# Nanobody Design Against a Putative Restriction Endonuclease Domain

The target is a bacterial putative restriction endonuclease domain-containing protein.

Target sequence: MRPDWVCEVLSPSTARNHRVKKMRVYQRCGVPHYWIVDPEDQTLTVHRWTSEGYLLVLAAERGERVRAEPFGEVELEMDALFGDEAT

Starting nanobody, numbered sequentially along its chain: EVQLVESGGGLVQAGGFLRLSCELRGSRLETAIMAWFRQAPGKEREFVAGMADETRYAEFVKGRFTISRDNAKSTVYLQMSSLKPEDTAIYFCARVTNYEYITEVSAMNYWGRGTQVTVSS

Predicted structure:
């Protein structure tokens, strides 16, 4: 069974090109929504599946409030995503 | 902090070409959704071209301008050719969070100061 949504959280040791390999796997499987959370950059990128490849539809950073597909009815506070207890 | 720094504007004769540059500082370009807008005297700011994984152009561009990027230099370019006097405007680099709104002035969360392009006959 293919998930409708996948969220990948990058680690400090993960090379950026490793992300490209995973994106290709999810593209081949037809995963409709693919999120990448980068704790170092404090960003969220949201990718929508198309037959031609993933389209970057949202690039949010800490301090923003966004509605990210497939959960568009809920407003996500980026500060909460990156841990407001970090300090 | 995120900063956008445009350059490359100037005075050029009709039929000429220019390349505008926009350096993105304080964020990674490869995960950014970027756009060029322009504002002619007495007119509203209007979308010219946008870029994420795909490119998008305003109708008036008609193949004359090309948006591109160099992630290593953290720079987005607008290559302009076949320039016309009506292309005279201040050109702004901008960044948006949601690609759906890439053509919407009010949706941009960062703007550069702009670079002047003047096309004389």
């Amino acid at each position: 069974m293919r998930p409708d949504w996948v969220c990948e959280v990058l680690s400090p040791s993960t090379a950026r090109n490793h992300r490209v390999k995973k994106m290709r796997v999810y593209q081949r499987c037809g995963v409709p929504h693919y999120w990448i959370v980068d704790p170092e950059d404090q960003t969220l990128t949201v990718h929508r599946w198309t037959s031609e490849g993933y389209l970057l539809v949202l690039a949010a950073e800490r301090g923003e409030r966004v509605r990210a597909e497939p959960f568009g009815e809920v407003e996500l506070e980026m500060d909460a995503l990156f841990g407001d207890e970090a300090t | 902090e995120v900063q956008l720094v445009e350059s490359g504007g100037g005075l050029v004769q009709a039929g000429g070409f220019l390349r505008l540059s926009c350096e993105l500082r304080g964020s990674r370009l490869e995960t950014a959704i970027m756009a060029w807008f322009r504002q002619a005297p007495g007119k509203e700011r209007e979308f010219v071209a946008g870029m994420a994984d795909e490119t998008r152009y305003a109708e008036f561009v008609k193949g004359r301008f090309t948006i591109s990027r160099d992630n290593a230099k953290s720079t987005v370019y607008l290559q302009m050719s076949s320039l016309k006097p009506e292309d005279t405007a201040i050109y702004f680099c901008a960044r948006v969070t949601n690609y759906e709104y890439i053509t919407e002035v009010s949706a941009m969360n960062y703007w550069g100061r702009g670079t002047q392009v003047t096309v004389s006959s």

All structures here are computed, and the effects on binding are estimates that no experiment has tested.

## 1. Ile33Tyr + Thr97Trp

Ile33Tyr + Thr97Trp is expected to hurt badly. In the parent, Ile33 of CDR1 rests against target Leu56, Leu58 and Ala59. Thr97 of CDR3 fits against target Leu58, Ala60 and Glu64, hydrogen bonds to Glu64, and pairs its backbone with Ala59. The mutant has no reliable pose. Aromatic rings may crowd this surface, but the two effects cannot be separated.

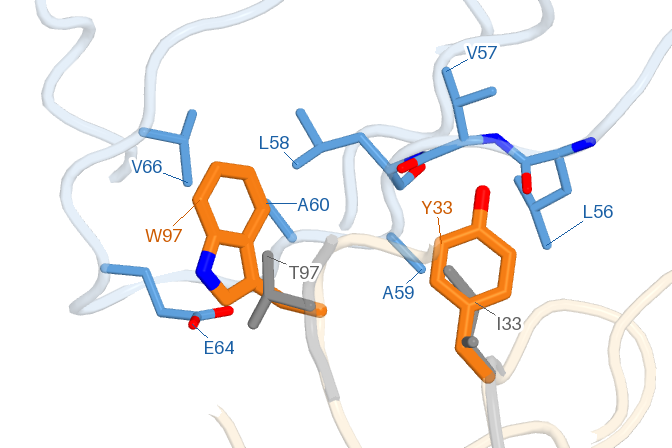
Ile33Tyr and Thr97Trp are overlaid on the parent's pose near target Leu56, Leu58 and Glu64, with old side chains gray, new ones orange and target residues blue. Dashes in these pictures mark polar contacts in a single prediction; the discussion ignores those that don't recur across predictions.

## 2. Arg28Asp + Thr31Tyr

This CDR1 pair, Arg28Asp + Thr31Tyr, is computed to be unfavorable. The parent's Arg28 forms a salt bridge with target Asp41, although it also lies near the positive Arg16 and Arg19. Thr31 touches target Thr45. The mutant's placement is uncertain; either an acid facing Asp41 or a bulky ring at 31 could be responsible.

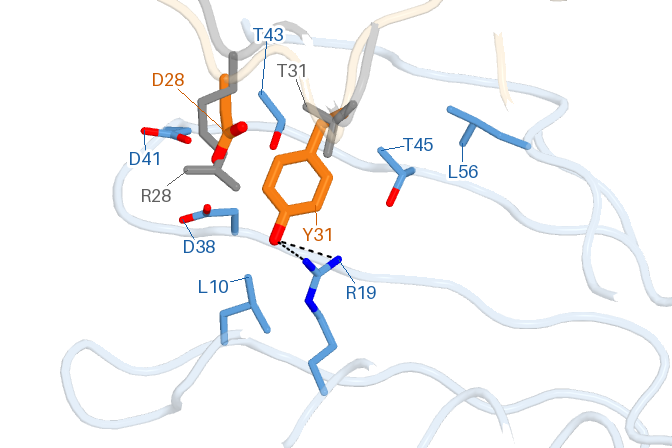
Arg28Asp and Thr31Tyr are shown with target Arg19, Asp38, Asp41 and Thr45.

## 3. Ala52Leu + Asn98Arg

Ala52Leu + Asn98Arg is computed to be strongly unfavorable. Ala52 in CDR2 originally contacts target Leu56, and Asn98 in CDR3 contacts target Leu58. Both replacements are larger, and one brings a charge toward a hydrophobic residue. With no dependable pose, we cannot tell which matters more.

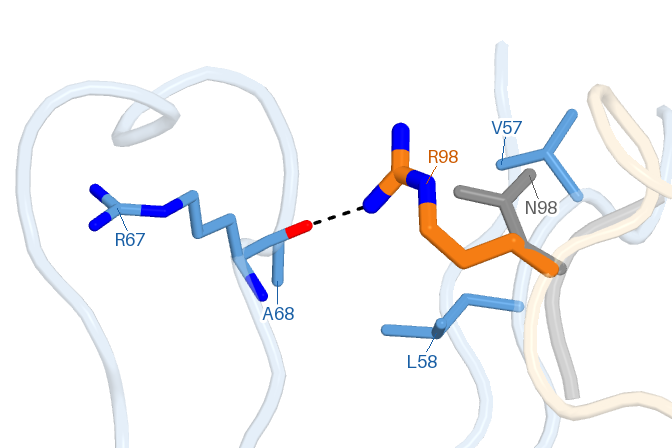
Asn98Arg is shown near target Val57 and Leu58.

## 4. Glu54Gln

Glu54Gln is expected to help, and this design becomes the parent. The CDR2 residue lies against target Leu55 before and after, so the contacts do not explain the gain. Possibly a neutral amide is easier than a carboxylate to shield from water beside a leucine.

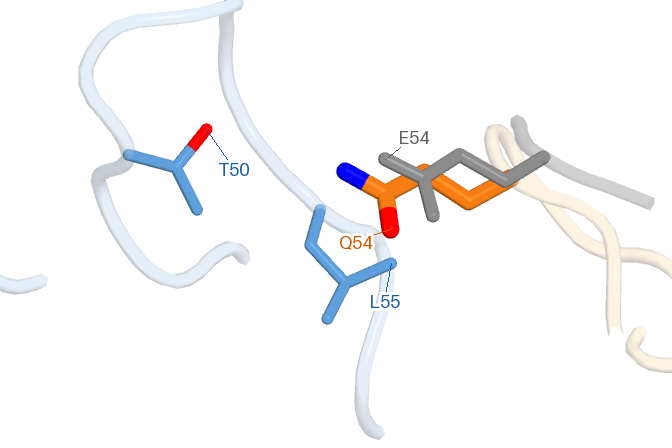
Glu54Gln is shown beside target Thr50 and Leu55.

## 5. Thr31Val

Thr31Val is expected to make little difference, so the parent stays. Valine has nearly the shape of threonine and keeps the contact with target Thr45. The binder's hydroxyl here appears to contribute little.

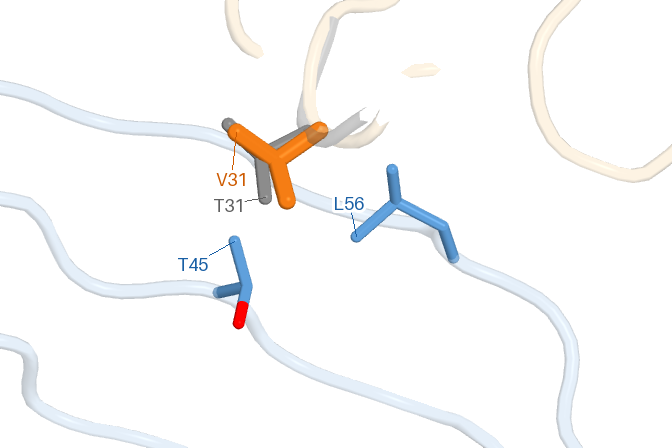
Thr31Val is shown with target Thr45 and Leu56.

## 6. Tyr99Gly

A large penalty is computed for Tyr99Gly. In the parent, Tyr99 of CDR3 leans on target Val57 and hydrogen bonds to it backbone to backbone. The mutant cannot be placed reliably. Glycine can still make backbone bonds, so lost side-chain packing or a more flexible loop is the likelier cause.

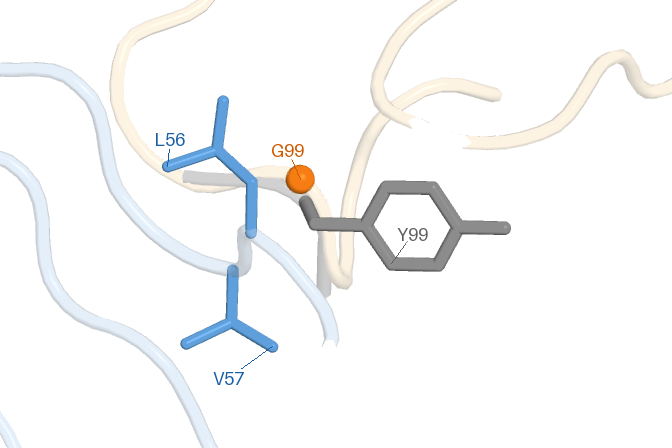
Tyr99Gly is shown next to target Leu56 and Val57.

## 7. Ile33Met

Ile33Met is expected to hurt severely. The parent's contacts with target Leu56, Leu58 and Ala59 give way to an uncertain pose. Methionine is also hydrophobic, but it is longer, unbranched and more flexible, which suggests that this patch selects for shape too.

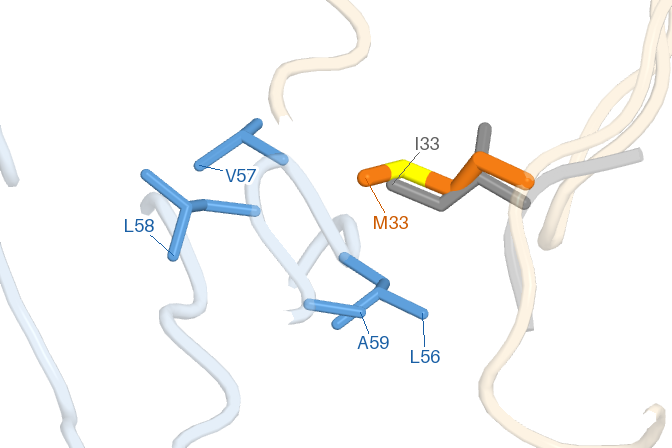
Ile33Met is shown against target Leu56, Leu58 and Ala59.

## 8. Thr97Asp

Thr97Asp is computed to be highly unfavorable. Threonine offers packing against target Leu58 and Ala60 along with a hydrogen bond to target Glu64. Aspartate lacks its methyl group and would put a negative charge beside that glutamate, which may be why no convincing pose emerges.

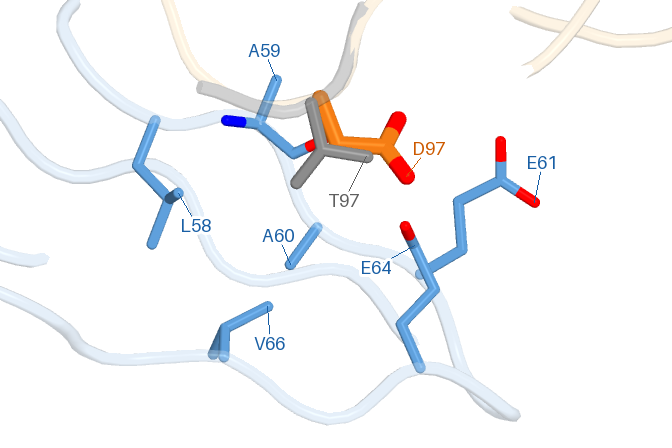
Thr97Asp is overlaid on the parent's pose among target Leu58, Ala60, Glu61 and Glu64.

## 9. Asn109Lys

The computed effect of Asn109Lys is favorable, and the mutation is carried forward. Asn109 in CDR3 only grazes target Glu64. Lysine lies along that residue and forms salt bridges with both Glu61 and Glu64. Its length and positive charge appear well matched to this acidic patch.

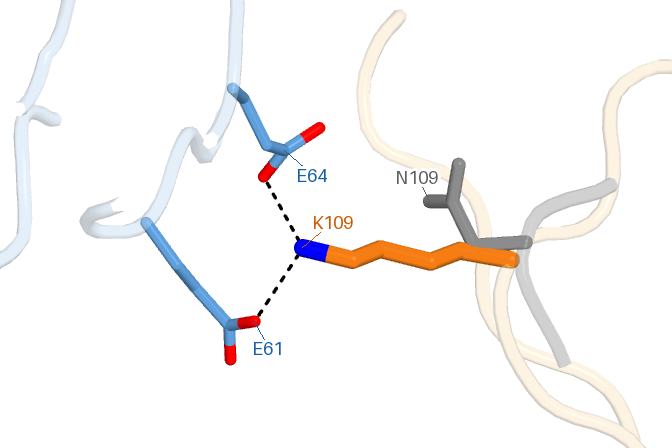
Asn109Lys is shown with target Glu61 and Glu64.

## 10. Thr97Tyr

Thr97Tyr is expected to hurt greatly. Tyrosine retains a hydroxyl, but carries it at the end of a large ring, and the mutant has no trustworthy pose. The space that threonine occupies between target Leu58, Ala60 and Glu64 is probably too tight for it.

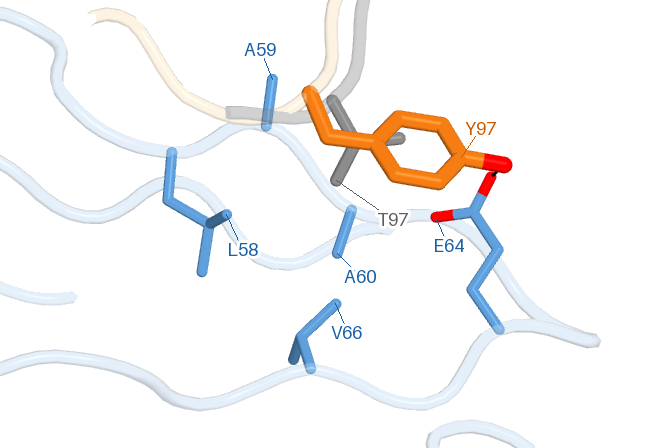
Tyr replaces Thr at binder position 97 near target Leu58, Ala60 and Glu64.

## 11. Lys109Phe

Lys109Phe is computed to be very unfavorable. Phenylalanine still touches target Glu64, but the salt bridges to Glu61 and Glu64 disappear. Nonpolar contact seems a poor substitute for charge pairing here.

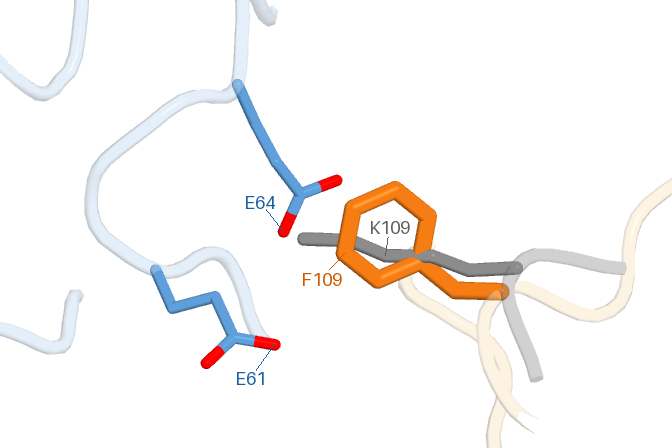
Lys109Phe is shown with target Glu61 and Glu64.

## 12. Thr31Ile + Lys109Ala

Together, Thr31Ile + Lys109Ala are expected to hurt. Ile31 reaches target Thr43 as well as Thr45, and binder Arg28 is no longer close to the like-charged target Arg16. Ala109, however, has no lasting contact with the target. Losing the lysine's salt bridges is a plausible cause, consistent with design 11, though neither mutation is isolated.

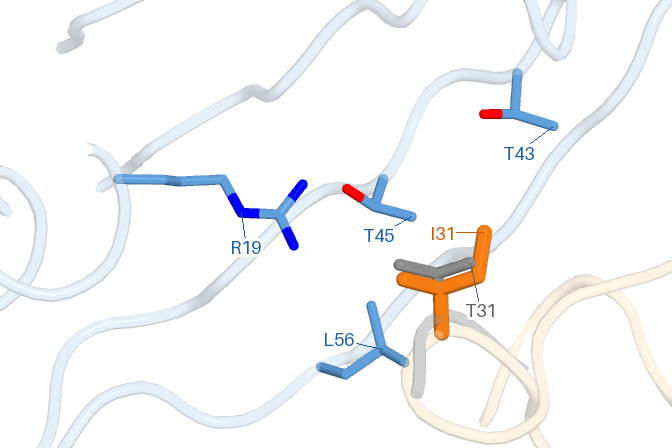
Thr31Ile is shown near target Thr43 and Thr45.

## 13. Asp53Tyr

Asp53Tyr is expected to help and joins the parent. Asp53 in CDR2 hydrogen bonds to the backbone of target Leu56. Tyrosine instead rests against target His47 and Leu56 and hydrogen bonds to His47, while binder Gln54 takes over the bond to the Leu56 backbone. The gain may come from adding ring packing while keeping that backbone group satisfied.

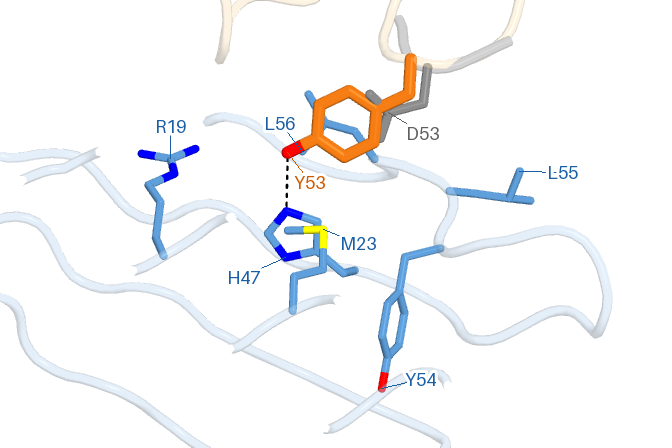
Asp53Tyr is shown among target Arg19, Met23, His47 and Leu56.

## 14. Gln54Phe

Gln54Phe is computed to be sharply unfavorable. Glutamine's contact with target Leu55 and its bond to the Leu56 backbone are replaced by ring contacts with target Thr50 and Glu52. Binder Tyr53 leaves His47 for target Gly53 and Tyr54, and binder Ala52 loses Leu56. Although binder Tyr99 gains contact with Leu55, the disruption of CDR2 apparently outweighs it.

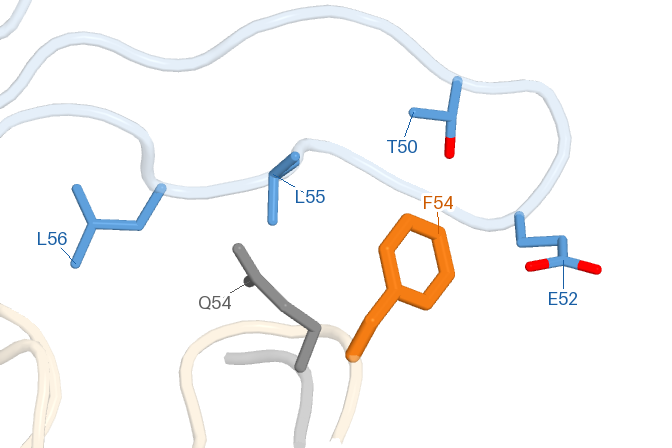
Gln54Phe is shown with target Thr50, Glu52, Leu55 and Leu56.

## 15. Ile33Ala

Ile33Ala is expected to hurt substantially. Alanine removes most of the side chain that meets target Leu56, Leu58 and Ala59, and the pose becomes uncertain. Since both a shorter and a longer hydrophobic residue fare poorly, isoleucine's particular fit seems important.

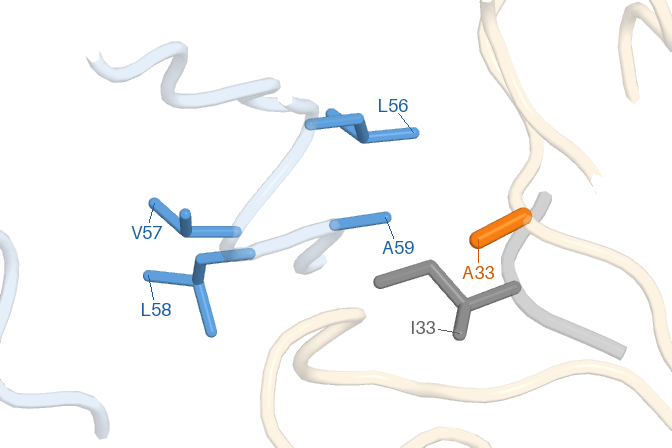
Ile33Ala is shown facing target Leu56, Leu58 and Ala59.

## 16. Thr31Ile + Tyr99Gly

For Thr31Ile + Tyr99Gly, the computed effect is strongly unfavorable. Ile31 adds contact with target Thr43. Gly99 keeps the backbone bond to target Val57 but loses the packing. Elsewhere, binder Tyr53 trades target His47 for Leu55, and binder Arg28 gains a salt bridge to target Asp38 while losing its packing against Asp41. Tyr99Gly is the likely main cause, given its effect alone in design 6.

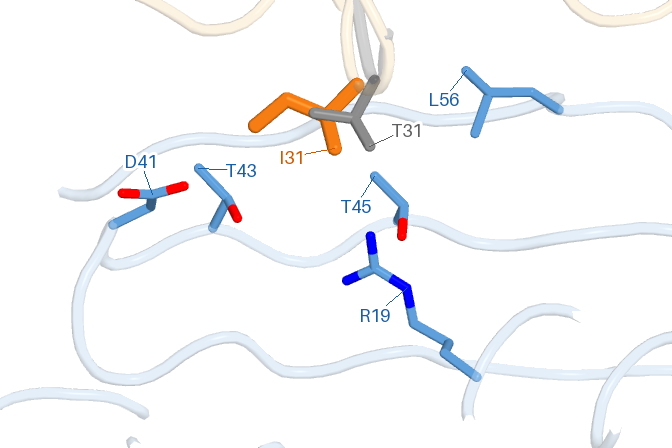
Thr31Ile is shown with target Asp41, Thr43 and Thr45.

## 17. Tyr99Phe

Tyr99Phe is computed to be roughly neutral and is not adopted. Phenylalanine preserves both the packing and the backbone bond with target Val57. Set beside the glycine designs, this suggests that the ring matters and the hydroxyl is dispensable.

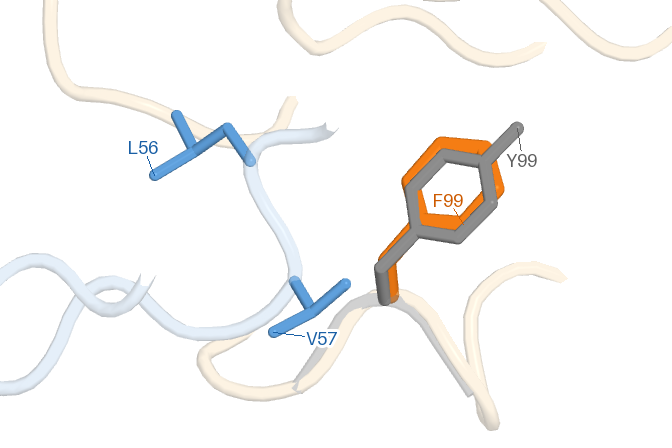
Tyr99Phe is shown beside target Leu56 and Val57.

## 18. Arg28Tyr + Gln54Leu

Arg28Tyr + Gln54Leu is expected to hurt considerably. Tyr28 still touches target Arg16 and Asp41, avoiding the like-charge pairing with the former but giving up the salt bridge to the latter. Leu54 makes no persistent target contact, so the bond to the Leu56 backbone is gone. Binder Ala52 also loses target Leu56, and binder Tyr53 loses its hydrogen bond to His47. The CDR2 changes resemble design 14, but either mutation could contribute.

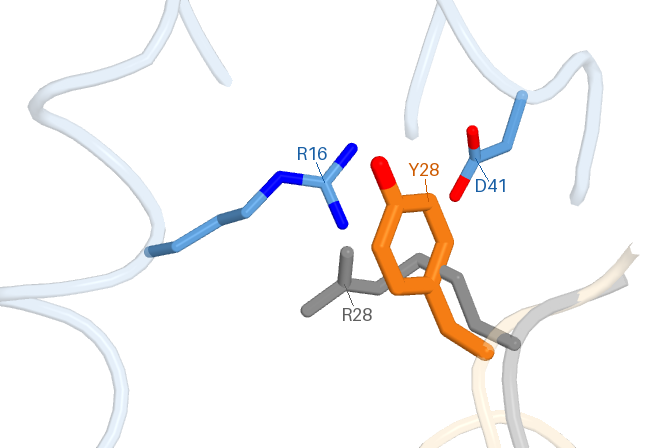
Arg28Tyr is shown with target Arg16 and Asp41.

## 19. Thr31Asn + Tyr110Gly

Thr31Asn + Tyr110Gly is computed to be favorable, and both mutations are kept. Where Thr31 simply touches target Thr45, Asn31 also packs against Thr43 and hydrogen bonds to target Arg19, Asp38, Asp41 and Thr43. An amide both donates and accepts hydrogen bonds, which suits this mixed polar surface. Nearby, binder Ser27 and the backbone of binder Arg28 bond to Asp41, and Arg28 moves its salt bridge to Asp38.

In CDR3, Gly110 gives up tyrosine's hydrogen bond to target Glu61, and binder Lys109 loses its packing against Glu64. The new CDR1 network is an appealing explanation for the gain, but neither mutation is tested alone.

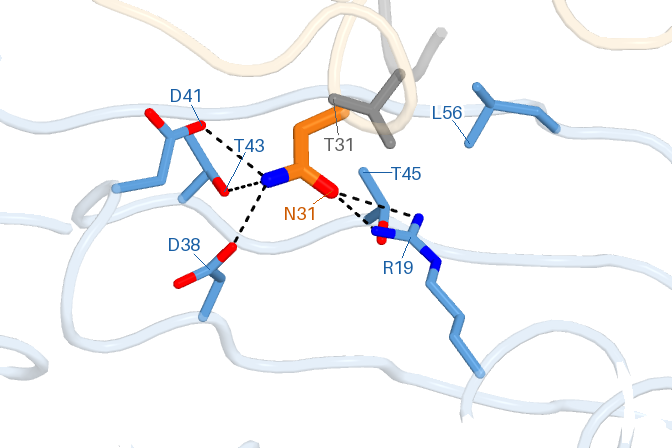
Thr31Asn is shown among target Arg19, Asp38, Asp41, Thr43 and Thr45.

## The resulting nanobody

Design 19 is the best overall, carrying Thr31Asn + Asp53Tyr + Glu54Gln + Asn109Lys + Tyr110Gly. Its modeled interface is confident, and it is predicted to bind far better than the starting nanobody.

Final sequence: EVQLVESGGGLVQAGGFLRLSCELRGSRLENAIMAWFRQAPGKEREFVAGMAYQTRYAEFVKGRFTISRDNAKSTVYLQMSSLKPEDTAIYFCARVTNYEYITEVSAMKGWGRGTQVTVSS

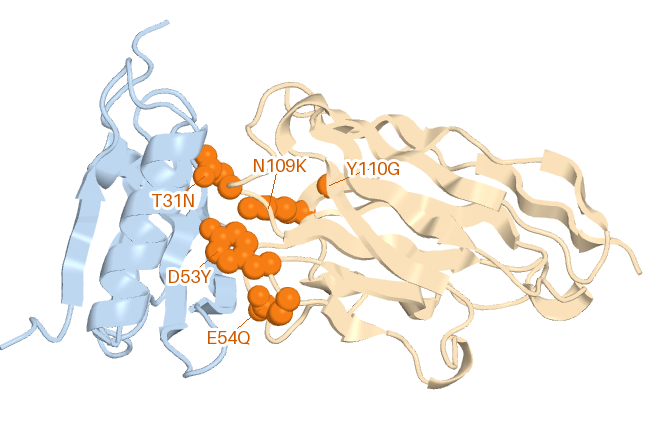
The whole final complex is shown with the target pale blue, the binder pale orange and the side chains that differ from the start as orange spheres.

## What the predictions favor

Along the target strand from Leu55 to Ala60, the predictions favor backbone pairing supported by closely fitted side chains. Binder positions 97 and 99 pair with target Ala59 and Val57. Position 33 prefers isoleucine to methionine or alanine, position 97 prefers threonine to aspartate or tyrosine, and position 99 does well with either tyrosine or phenylalanine.

In CDR2, the preferred combination is Tyr53 against target His47 and Leu56, with neutral, polar Gln54 bonding to the Leu56 backbone. At target Glu61 and Glu64, positive charge is favored: binder Lys109 bridges to both, and binder Arg95 also pairs with Glu61.

The target's charged patch around Arg16, Arg19, Asp38 and Asp41 appears to suit polar partners. In the final model, binder Arg28 pairs with target Asp38 and Glu40, binder Glu30 pairs with target Arg16, and Asn31 supplies hydrogen bonds, although their individual contributions are unresolved.

The predictions argue against reshaping Ile33, adding bulk or negative charge at 97, removing the ring at 99, and placing large hydrophobic side chains at 54 or 109.